Researcher: The target is an ester cyclase from Microbacteriaceae, or possibly one domain of it: MVQTQIHPPALRIMERMLTEGFAAGRTEVVDELCSPDIVEHQFDLAGTGAEALGKLKACMTAVHAAFPDLRFTVEDWTQTGDHDDAAPTIWVRARGAGTNTGPFLGAPTGLPVQFTVFDVARIEEGRIVEHWGVPDRFEVLVRTGRVAAGPR

The starting design is an 85-residue minibinder: MEEEDEEDRKKVYRIIFDALTAVFDRARAYLADAGDGDVNDEDIEDLFSLIKEMIKGNDDDEFKKLFARLIKGFDTFQEKALEAR

Backbone model:
Amino acid sequence: MVQTQIHPPALRIMERMLTEGFAAGRTEVVDELCSPDIVEHQFDLAGTGAEALGKLKACMTAVHAAFPDLRFTVEDWTQTGDHDDAAPTIWVRARGAGTNTGPFLGAPTGLPVQFTVFDVARIEEGRIVEHWGVPDRFEVLVRTGRVAAGPR
Amino acid sequence: MEEEDEEDRKKVYRIIFDALTAVFDRARAYLADAGDGDVNDEDIEDLFSLIKEMIKGNDDDEFKKLFARLIKGFDTFQEKALEAR
């Protein structure tokens, strides 16, 4: 017996950020899906409001330029805090895959990459108001040769 | 209401544990394949320590602070690995 899994609106917001923003480089999605008062906790993007949104747009542009064929697959998710009108928090683990044909911490390598992202967002009124992220940059650095045993 | 909070806490622990375990397992496999390479186990153990602290957390604000520290620790580990080349 197979049933269609229902994806909550909060998960679809995160899917749009991944696919339209990071994979396709459409930074306008940030203005559509993020609160102007957002609080961002991810280390390299941390800040609030316009500062955080600007960093996010720049990150989407850079990631898309580095991996123009990037695709994401949601591997796991859960939602909390949606009890009795509470603003939900959505927890997402996704797998990205693409080819390093643009600059990324150096010249393009032409190598295939895969990596995991773990994103958490609090959603109010259909917008991200608070976000945490843990991208597995280590896997990308290894697959592109930026982290290696090297000559000893 | 307290039952719903405990159910949420279990969901959070499950998904964080699964995600970070998979990330750490890949990092360790890659470093092990580097032969007698320079493996920075102390930074990895610091990340495991933060996971243990998150398991002990009892309120949402404490959890969010610990999670932000975990994210920063992982990013710092990656930056150190790059600089150590």

Where does it sit?

Modeller: Its first and third helices lie across the target's sheet, covering Trp91, Phe118, Trp132 and Val134, and reach a target helix bearing Phe138. Every structure and every effect on binding here is computed, not measured.

Researcher: Is predicted binding lost with the binder edits Ala68Asn + Arg85Thr?

Modeller: No, it's gained. Ala68 only grazes the target's Trp132, whereas asparagine's amide hydrogen-bonds to it and rests against the target's His41. Arg85 has no steady contact, but threonine meets the target's Phe138 and Val147. Either edit could be responsible, and both enter the running best.

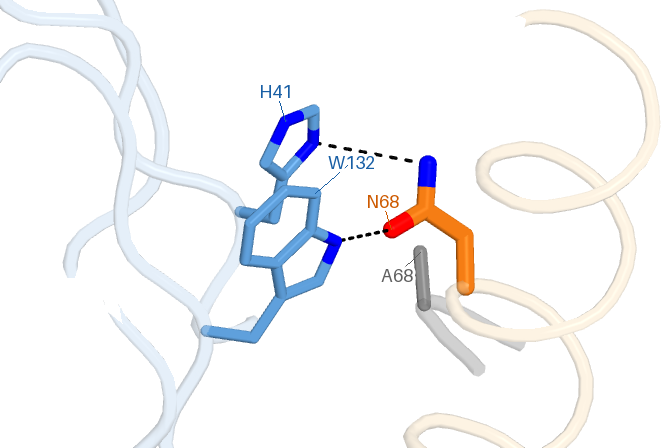
Ala68Asn beside the target's His41 and Trp132, with the old side chain gray, the new one orange and target residues blue. The close-ups each come from a single predicted structure, whose polar contacts are dashed; the text counts only contacts that most of the models share.

Researcher: How would you classify predicted binding with Phe63Tyr + Gln78Tyr?

Modeller: Sharply decreased, with no reliable placement of the binder. Phe63 lies against the target's Trp91, and Gln78 brushes its Pro135 to Phe138 stretch. An added hydroxyl or a bulky ring may fit poorly, but without a trustworthy structure that is only inference.

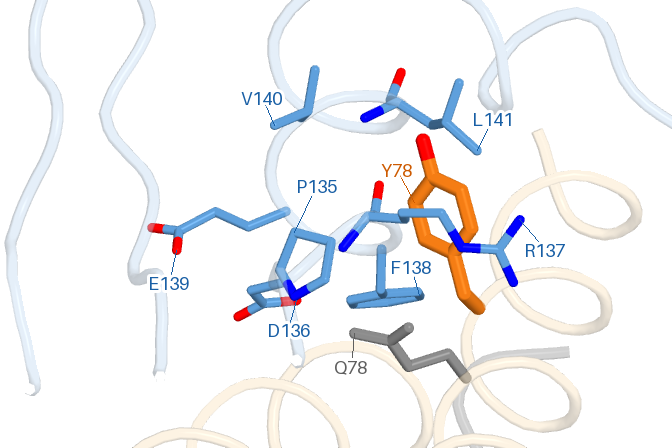
Gln78Tyr laid onto the earlier pose, beside target residues Pro135 to Leu141.

Researcher: What's your verdict on Glu3Lys + Asp60Leu?

Modeller: A predicted hindrance. Neither position touches the target steadily, before or after. The binder's Asp8 and Lys11 lose hydrogen bonds to the backbone of the target's Gly81 and Gln79, though the contacts don't show why.

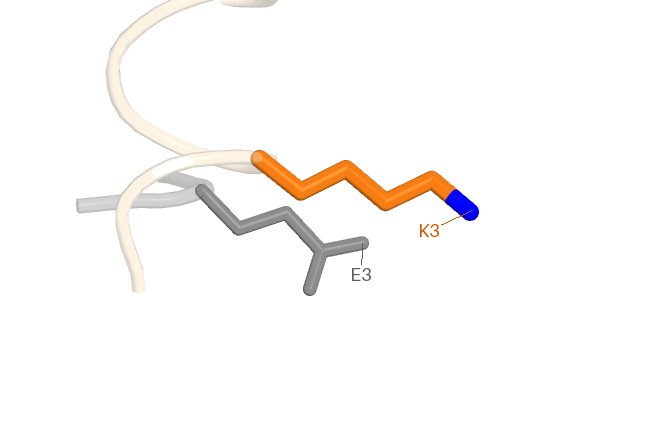
Glu3Lys, with no target residue near enough to draw.

Researcher: Does modelled binding fall with Ile15Trp + Tyr30Leu + Ala84Glu?

Modeller: Yes, steeply, leaving no dependable pose. Ile15 nestles among the target's Asp76 to Thr78, Trp91 and Phe118, where tryptophan may be too big. Leucine also replaces the ring covering the target's Phe138 and Val142. Ala84 has no steady contact.

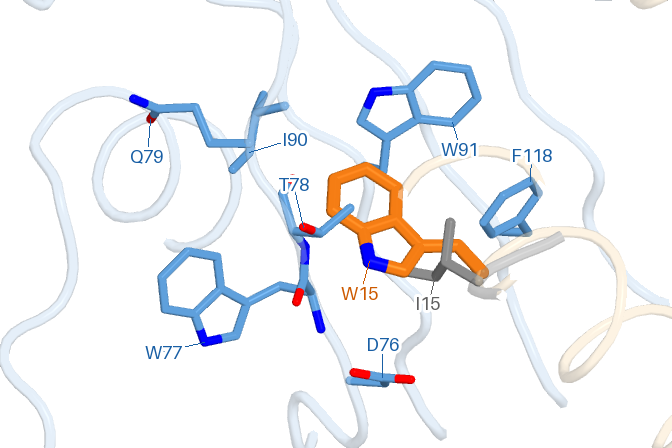
Ile15Trp laid onto the earlier pose, near the target's Thr78, Trp91 and Phe118.

Researcher: Is binding increased, decreased or unchanged by Val12His + Ile71Leu + Phe74Lys?

Modeller: Greatly decreased in the prediction, which finds no convincing complex. Val12 touches the target's Trp91, while Ile71 and Phe74 share its Val134. A polar ring and a charge plausibly suit these greasy surfaces badly.

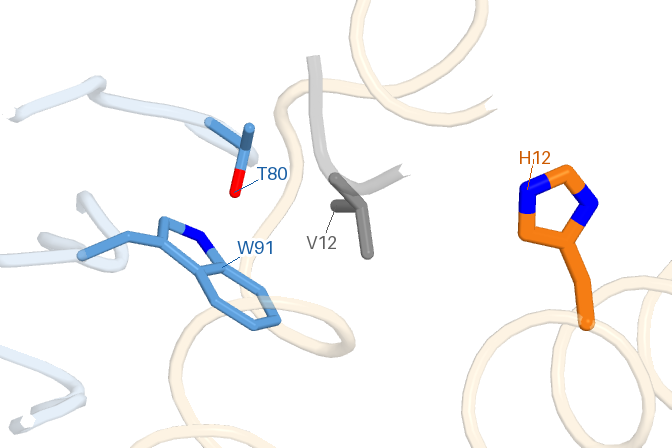
Val12His laid onto the earlier pose, beside the target's Thr80 and Trp91.

Researcher: Is Gln78Met + Glu83Asn + Ala84Gln a help or a hindrance?

Modeller: A hindrance, as modelled. Methionine settles against the target's Arg137 and Phe138, which glutamine only brushes, and the other two positions stay out of contact. However, the binder's Lys11 lets go of the target's Gln79 and Thr80. Closer packing at one spot doesn't guarantee a better interface.

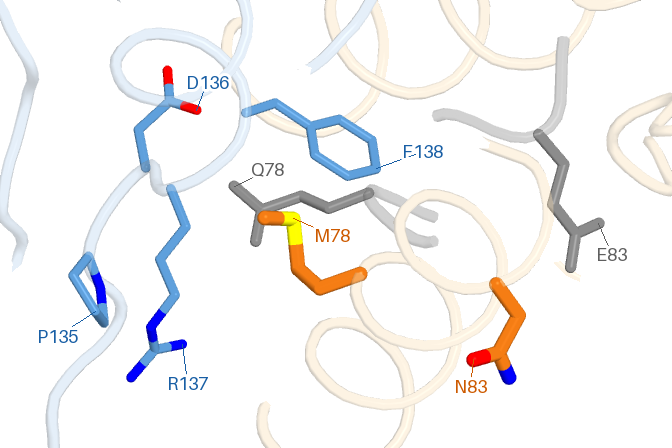
Gln78Met and Glu83Asn, with target residues Pro135 to Phe138.

Researcher: Is binding expected to drop with Glu4Gln + Asp8Leu + Ile71Leu?

Modeller: Yes, heavily, and the binder's position becomes uncertain. Glu4 rests on the target's His83, and Asp8 hydrogen-bonds to its Gly81 backbone, which a leucine side chain cannot do. Ile71Leu, by the target's Val134, recurs here, again in company, so its own effect is unknown.

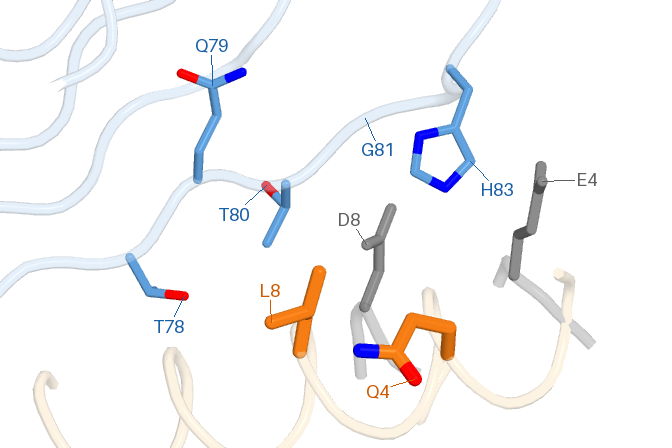
Asp8Leu and Glu4Gln near the target's Thr80, Gly81 and His83.

Researcher: How do you classify Ile15Trp + Val23Ile + Phe67Ala?

Modeller: Predicted binding is much decreased, with no trustworthy pose. Alanine removes the ring that spans the target's Trp91, Val120 and Trp132. Tryptophan may again crowd position 15, and isoleucine adds bulk where Val23 meets the target's Thr116 and Asp136.

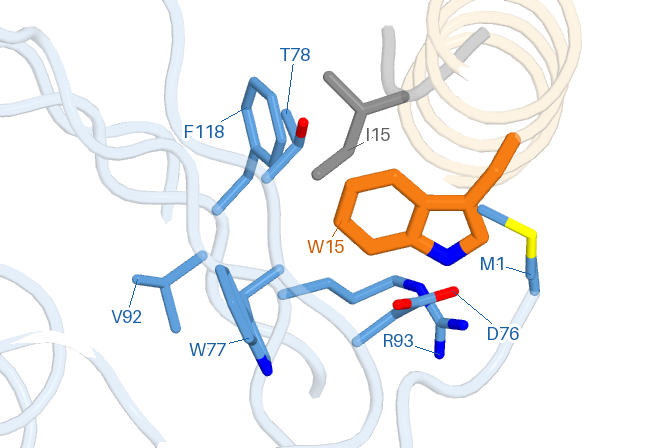
Ile15Trp near the target's Asp76, Thr78, Arg93 and Phe118.

Researcher: And your verdict on Glu4Phe + Ile16Met + Phe67Lys?

Modeller: A major predicted hindrance; no placement is convincing. Lysine would bring a charge into Phe67's hydrophobic seat, which is probably costly. The variant also alters Ile16, against the target's Trp91 and Phe118, and Glu4, against its His83.

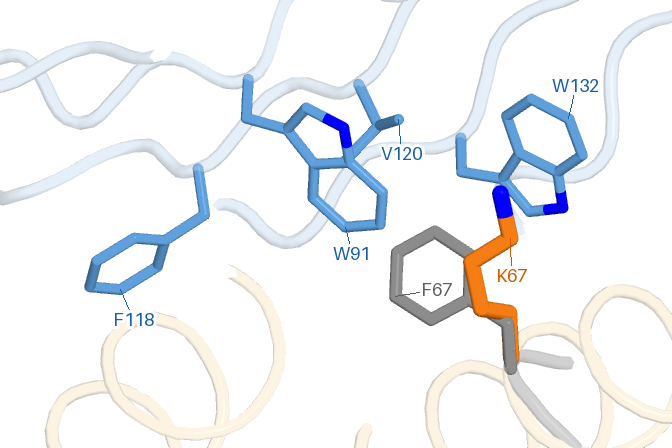
Phe67Lys among the target's Trp91, Phe118, Val120 and Trp132.

Researcher: Is computed binding lost with Glu4Val + Lys11Asn + Phe74His?

Modeller: Yes, it declines sharply, and the pose is unreliable. Besides the change next to the target's His83, asparagine may be too short to match Lys11's reach along the target's Thr78 to Thr80. Histidine also makes a more polar cover for the target's Val134.

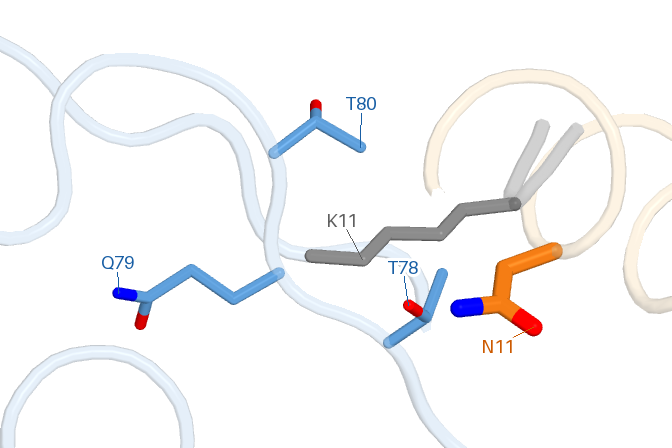
Lys11Asn beside the target's Thr78, Gln79 and Thr80.

Researcher: Which way does binding move with Asp8Glu + Tyr30Ala + Phe63Gln?

Modeller: Far down in the prediction, with no settled complex. Two aromatic contacts are edited away, Tyr30's with the target's Phe138 and Val142 and Phe63's with its Trp91. Glutamate keeps Asp8's charge, though its length might disturb the backbone hydrogen bond.

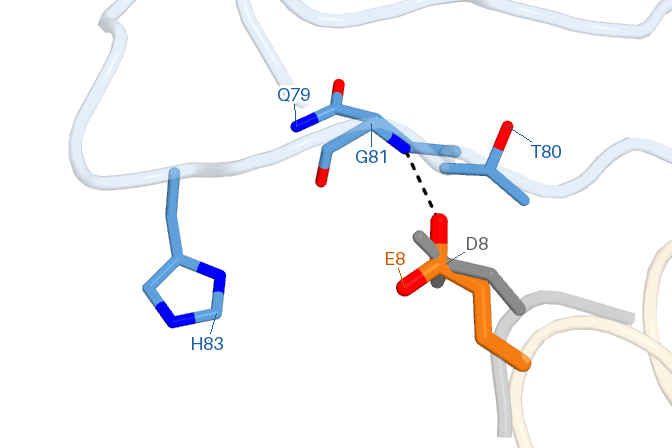
Asp8Glu beside the target's Gln79, Thr80, Gly81 and His83.

Researcher: Does Asp8Phe + Tyr30Met + Gln78Glu help or hinder?

Modeller: It's predicted to hinder severely, leaving the binding mode unclear. Phenylalanine cannot replace Asp8's hydrogen bond, methionine lacks Tyr30's flat ring, and glutamate lacks Gln78's hydrogen-bond donor. Any of these could matter.

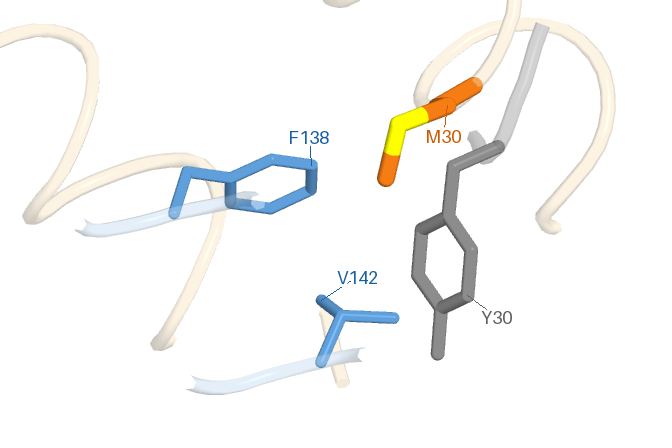
Tyr30Met laid onto the earlier pose, beside the target's Phe138 and Val142.

Researcher: Does predicted binding suffer with Ile16Tyr + Phe67His?

Modeller: Yes, badly, and no pose is credible. Both original residues touch the target's Trp91. Tyrosine is bulkier and histidine more polar than what they replace, so this patch may need both a close fit and hydrophobic cover.

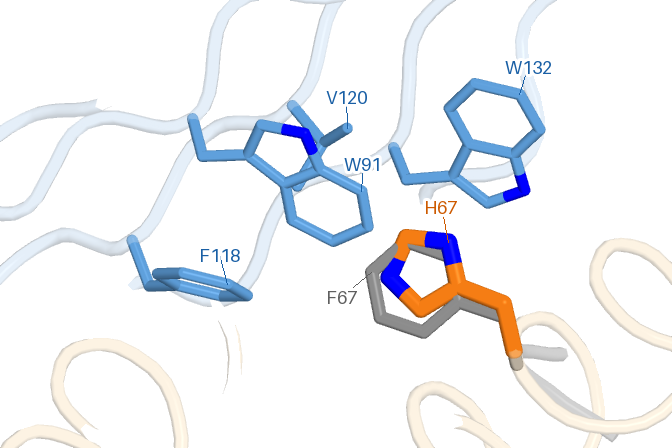
Phe67His among the target's Trp91, Phe118, Val120 and Trp132.

Researcher: How would you class Ala19Glu + Gln78Phe?

Modeller: Modelled binding is strongly decreased, without a dependable structure. Ala19's methyl sits on the target's Phe118, an unlikely home for a carboxylate. A ring at binder position 78 may also crowd the target's Pro135 to Phe138.

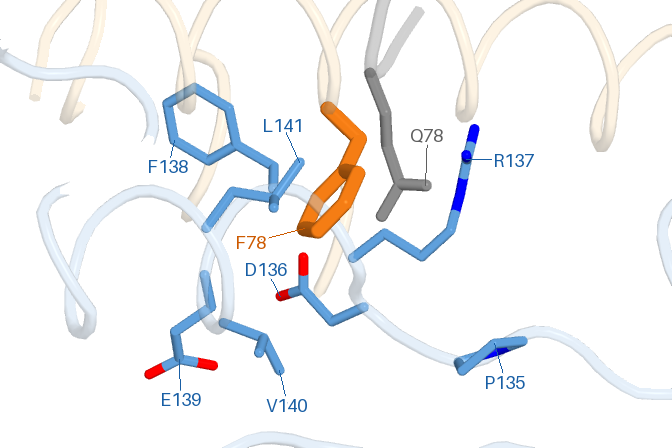
Gln78Phe laid onto the earlier pose, beside target residues Pro135 to Leu141.

Researcher: What's the verdict on Glu4Leu + Ala27Ile + Ile71Met?

Modeller: A large predicted help. Methionine keeps Ile71's contact with the target's Val134 and also reaches Phe118, perhaps through its longer, flexible chain. Isoleucine offers the target's Phe138 more hydrophobic surface than alanine, while Leu4 leaves the target's His83. The binder's Gln78 gains hydrogen bonds to the backbone of the target's Arg137 and Phe138. The credit can't be divided, and all three edits join the running best.

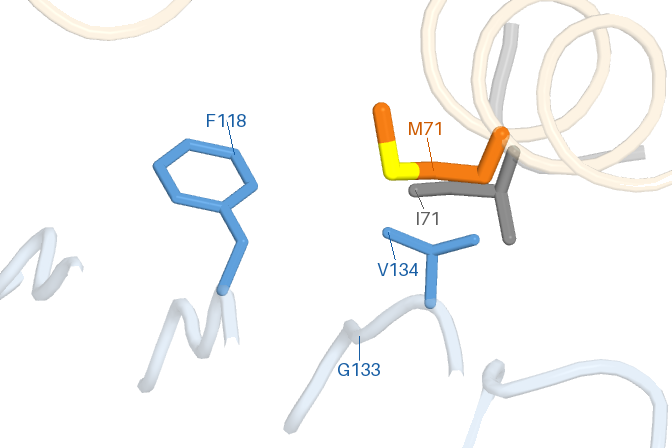
Ile71Met beside the target's Phe118, Gly133 and Val134.

Researcher: Is predicted binding lost with Lys11Asn + Ile15Val + Asp18Asn?

Modeller: Yes, it declines. Asn11 keeps the target's Thr78 but loses Thr80 and the Gln79 backbone bond. Val15 gives up the target's Phe118 while gaining Val92 and Arg93. Asn18 removes a like charge near the target's Asp76, but any relief is apparently outweighed.

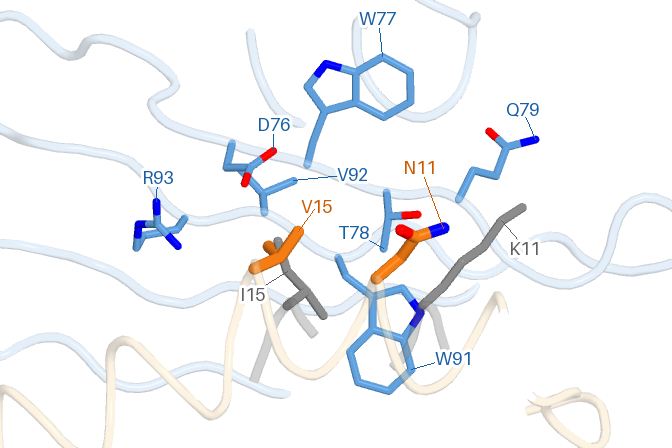
Ile15Val and Lys11Asn near the target's Asp76 to Gln79 and Trp91 to Arg93.

Researcher: How do you classify Ala19Tyr + Lys72Leu + Phe74Glu?

Modeller: Predicted binding is greatly decreased, and no placement is reliable. Tyrosine may not fit where alanine meets the target's Phe118, and glutamate would set a charge against its Val134. Lys72's contact with the target's Phe43 is also at stake.

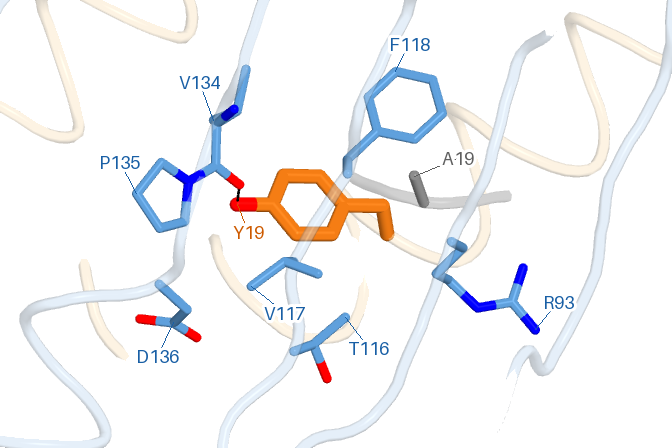
Ala19Tyr near the target's Arg93, Thr116, Phe118 and Val134.

Researcher: Is Arg14Leu + Asp18Asn + Gln78Met a help, a hindrance or neither?

Modeller: A predicted hindrance. Leucine forfeits Arg14's salt bridge with the target's Asp76, which Asn18 only skims. Methionine lies against the target's Pro135 and Asp136 but lacks glutamine's hydrogen bonds to the backbone there. Losing these polar links is a plausible cause.

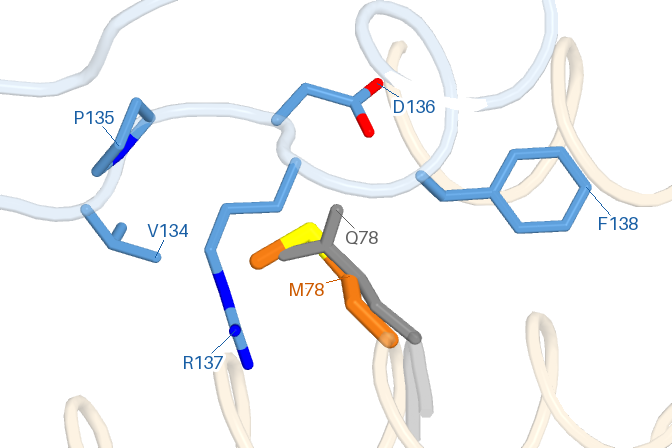
Gln78Met beside target residues Val134 to Phe138.

Researcher: Does modelled binding drop with Ile15Val + Leu20Phe + Met54Leu?

Modeller: No, it improves, and this becomes the running best. Valine keeps the target's Thr78, Trp91 and Phe118 while releasing Asp76 and Trp77, and the binder's Met71 gains the target's Gly133. Positions 20 and 54 have no steady target contact before or after, so they might act through the binder's own packing. Ile15Val also appears in a weaker variant, so it can't be credited alone.

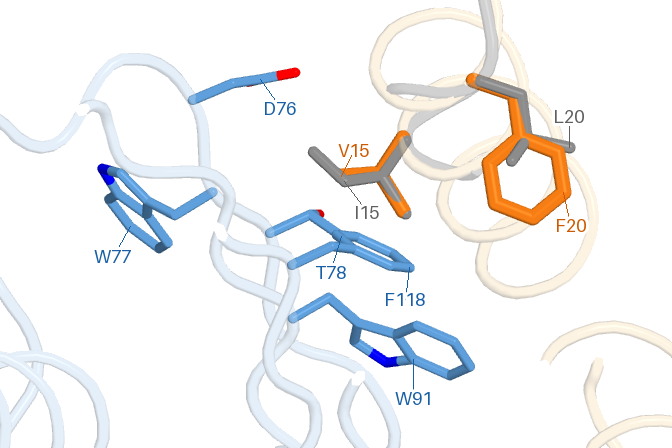
Ile15Val and Leu20Phe, with the target's Asp76 to Thr78, Trp91 and Phe118.

Researcher: Which design is best overall?

Modeller: That last variant, which carries Glu4Leu + Ile15Val + Leu20Phe + Ala27Ile + Met54Leu + Ala68Asn + Ile71Met + Arg85Thr. It has a confidently modelled interface and is predicted to bind far better than the start.

Its sequence is: MEELDEEDRKKVYRVIFDAFTAVFDRIRAYLADAGDGDVNDEDIEDLFSLIKELIKGNDDDEFKKLFNRLMKGFDTFQEKALEAT

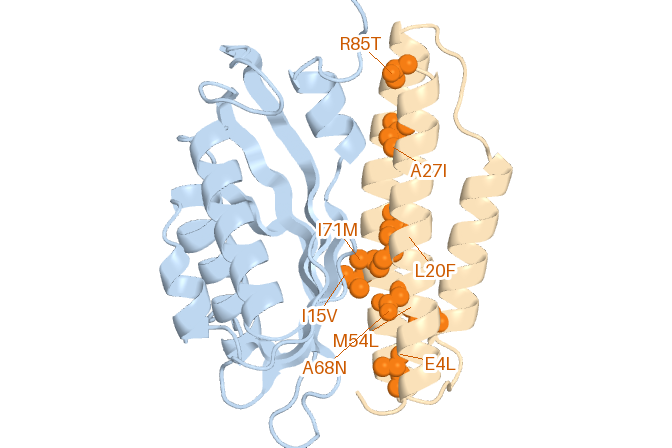
The final complex, with the target pale blue, the binder pale orange and side chains that differ from the start as orange spheres.

Researcher: So what does this target want from a binder?

Modeller: The predictions favor hydrophobic cover over the target's Trp91, Phe118, Trp132 and Val134. On the binder, that means compact side chains at 12, 15, 16 and 19, phenylalanines at 63, 67 and 74, and methionine at 71. The binder's Ile27, Tyr30, Leu82 and Thr85 gather around the target's Phe138.

Around these, they favor polar links: the binder's Asp8, Lys11 and Gln78 to target backbone, Arg14 to the target's Asp76, and Asn68 to its His41 and Trp132.

They argue against large rings at binder positions 15, 16, 19 and 78, charged or polar replacements in the hydrophobic centre, and removing Tyr30's ring or the polar links. Every variant combines edits, so these preferences are inferred from groups of changes.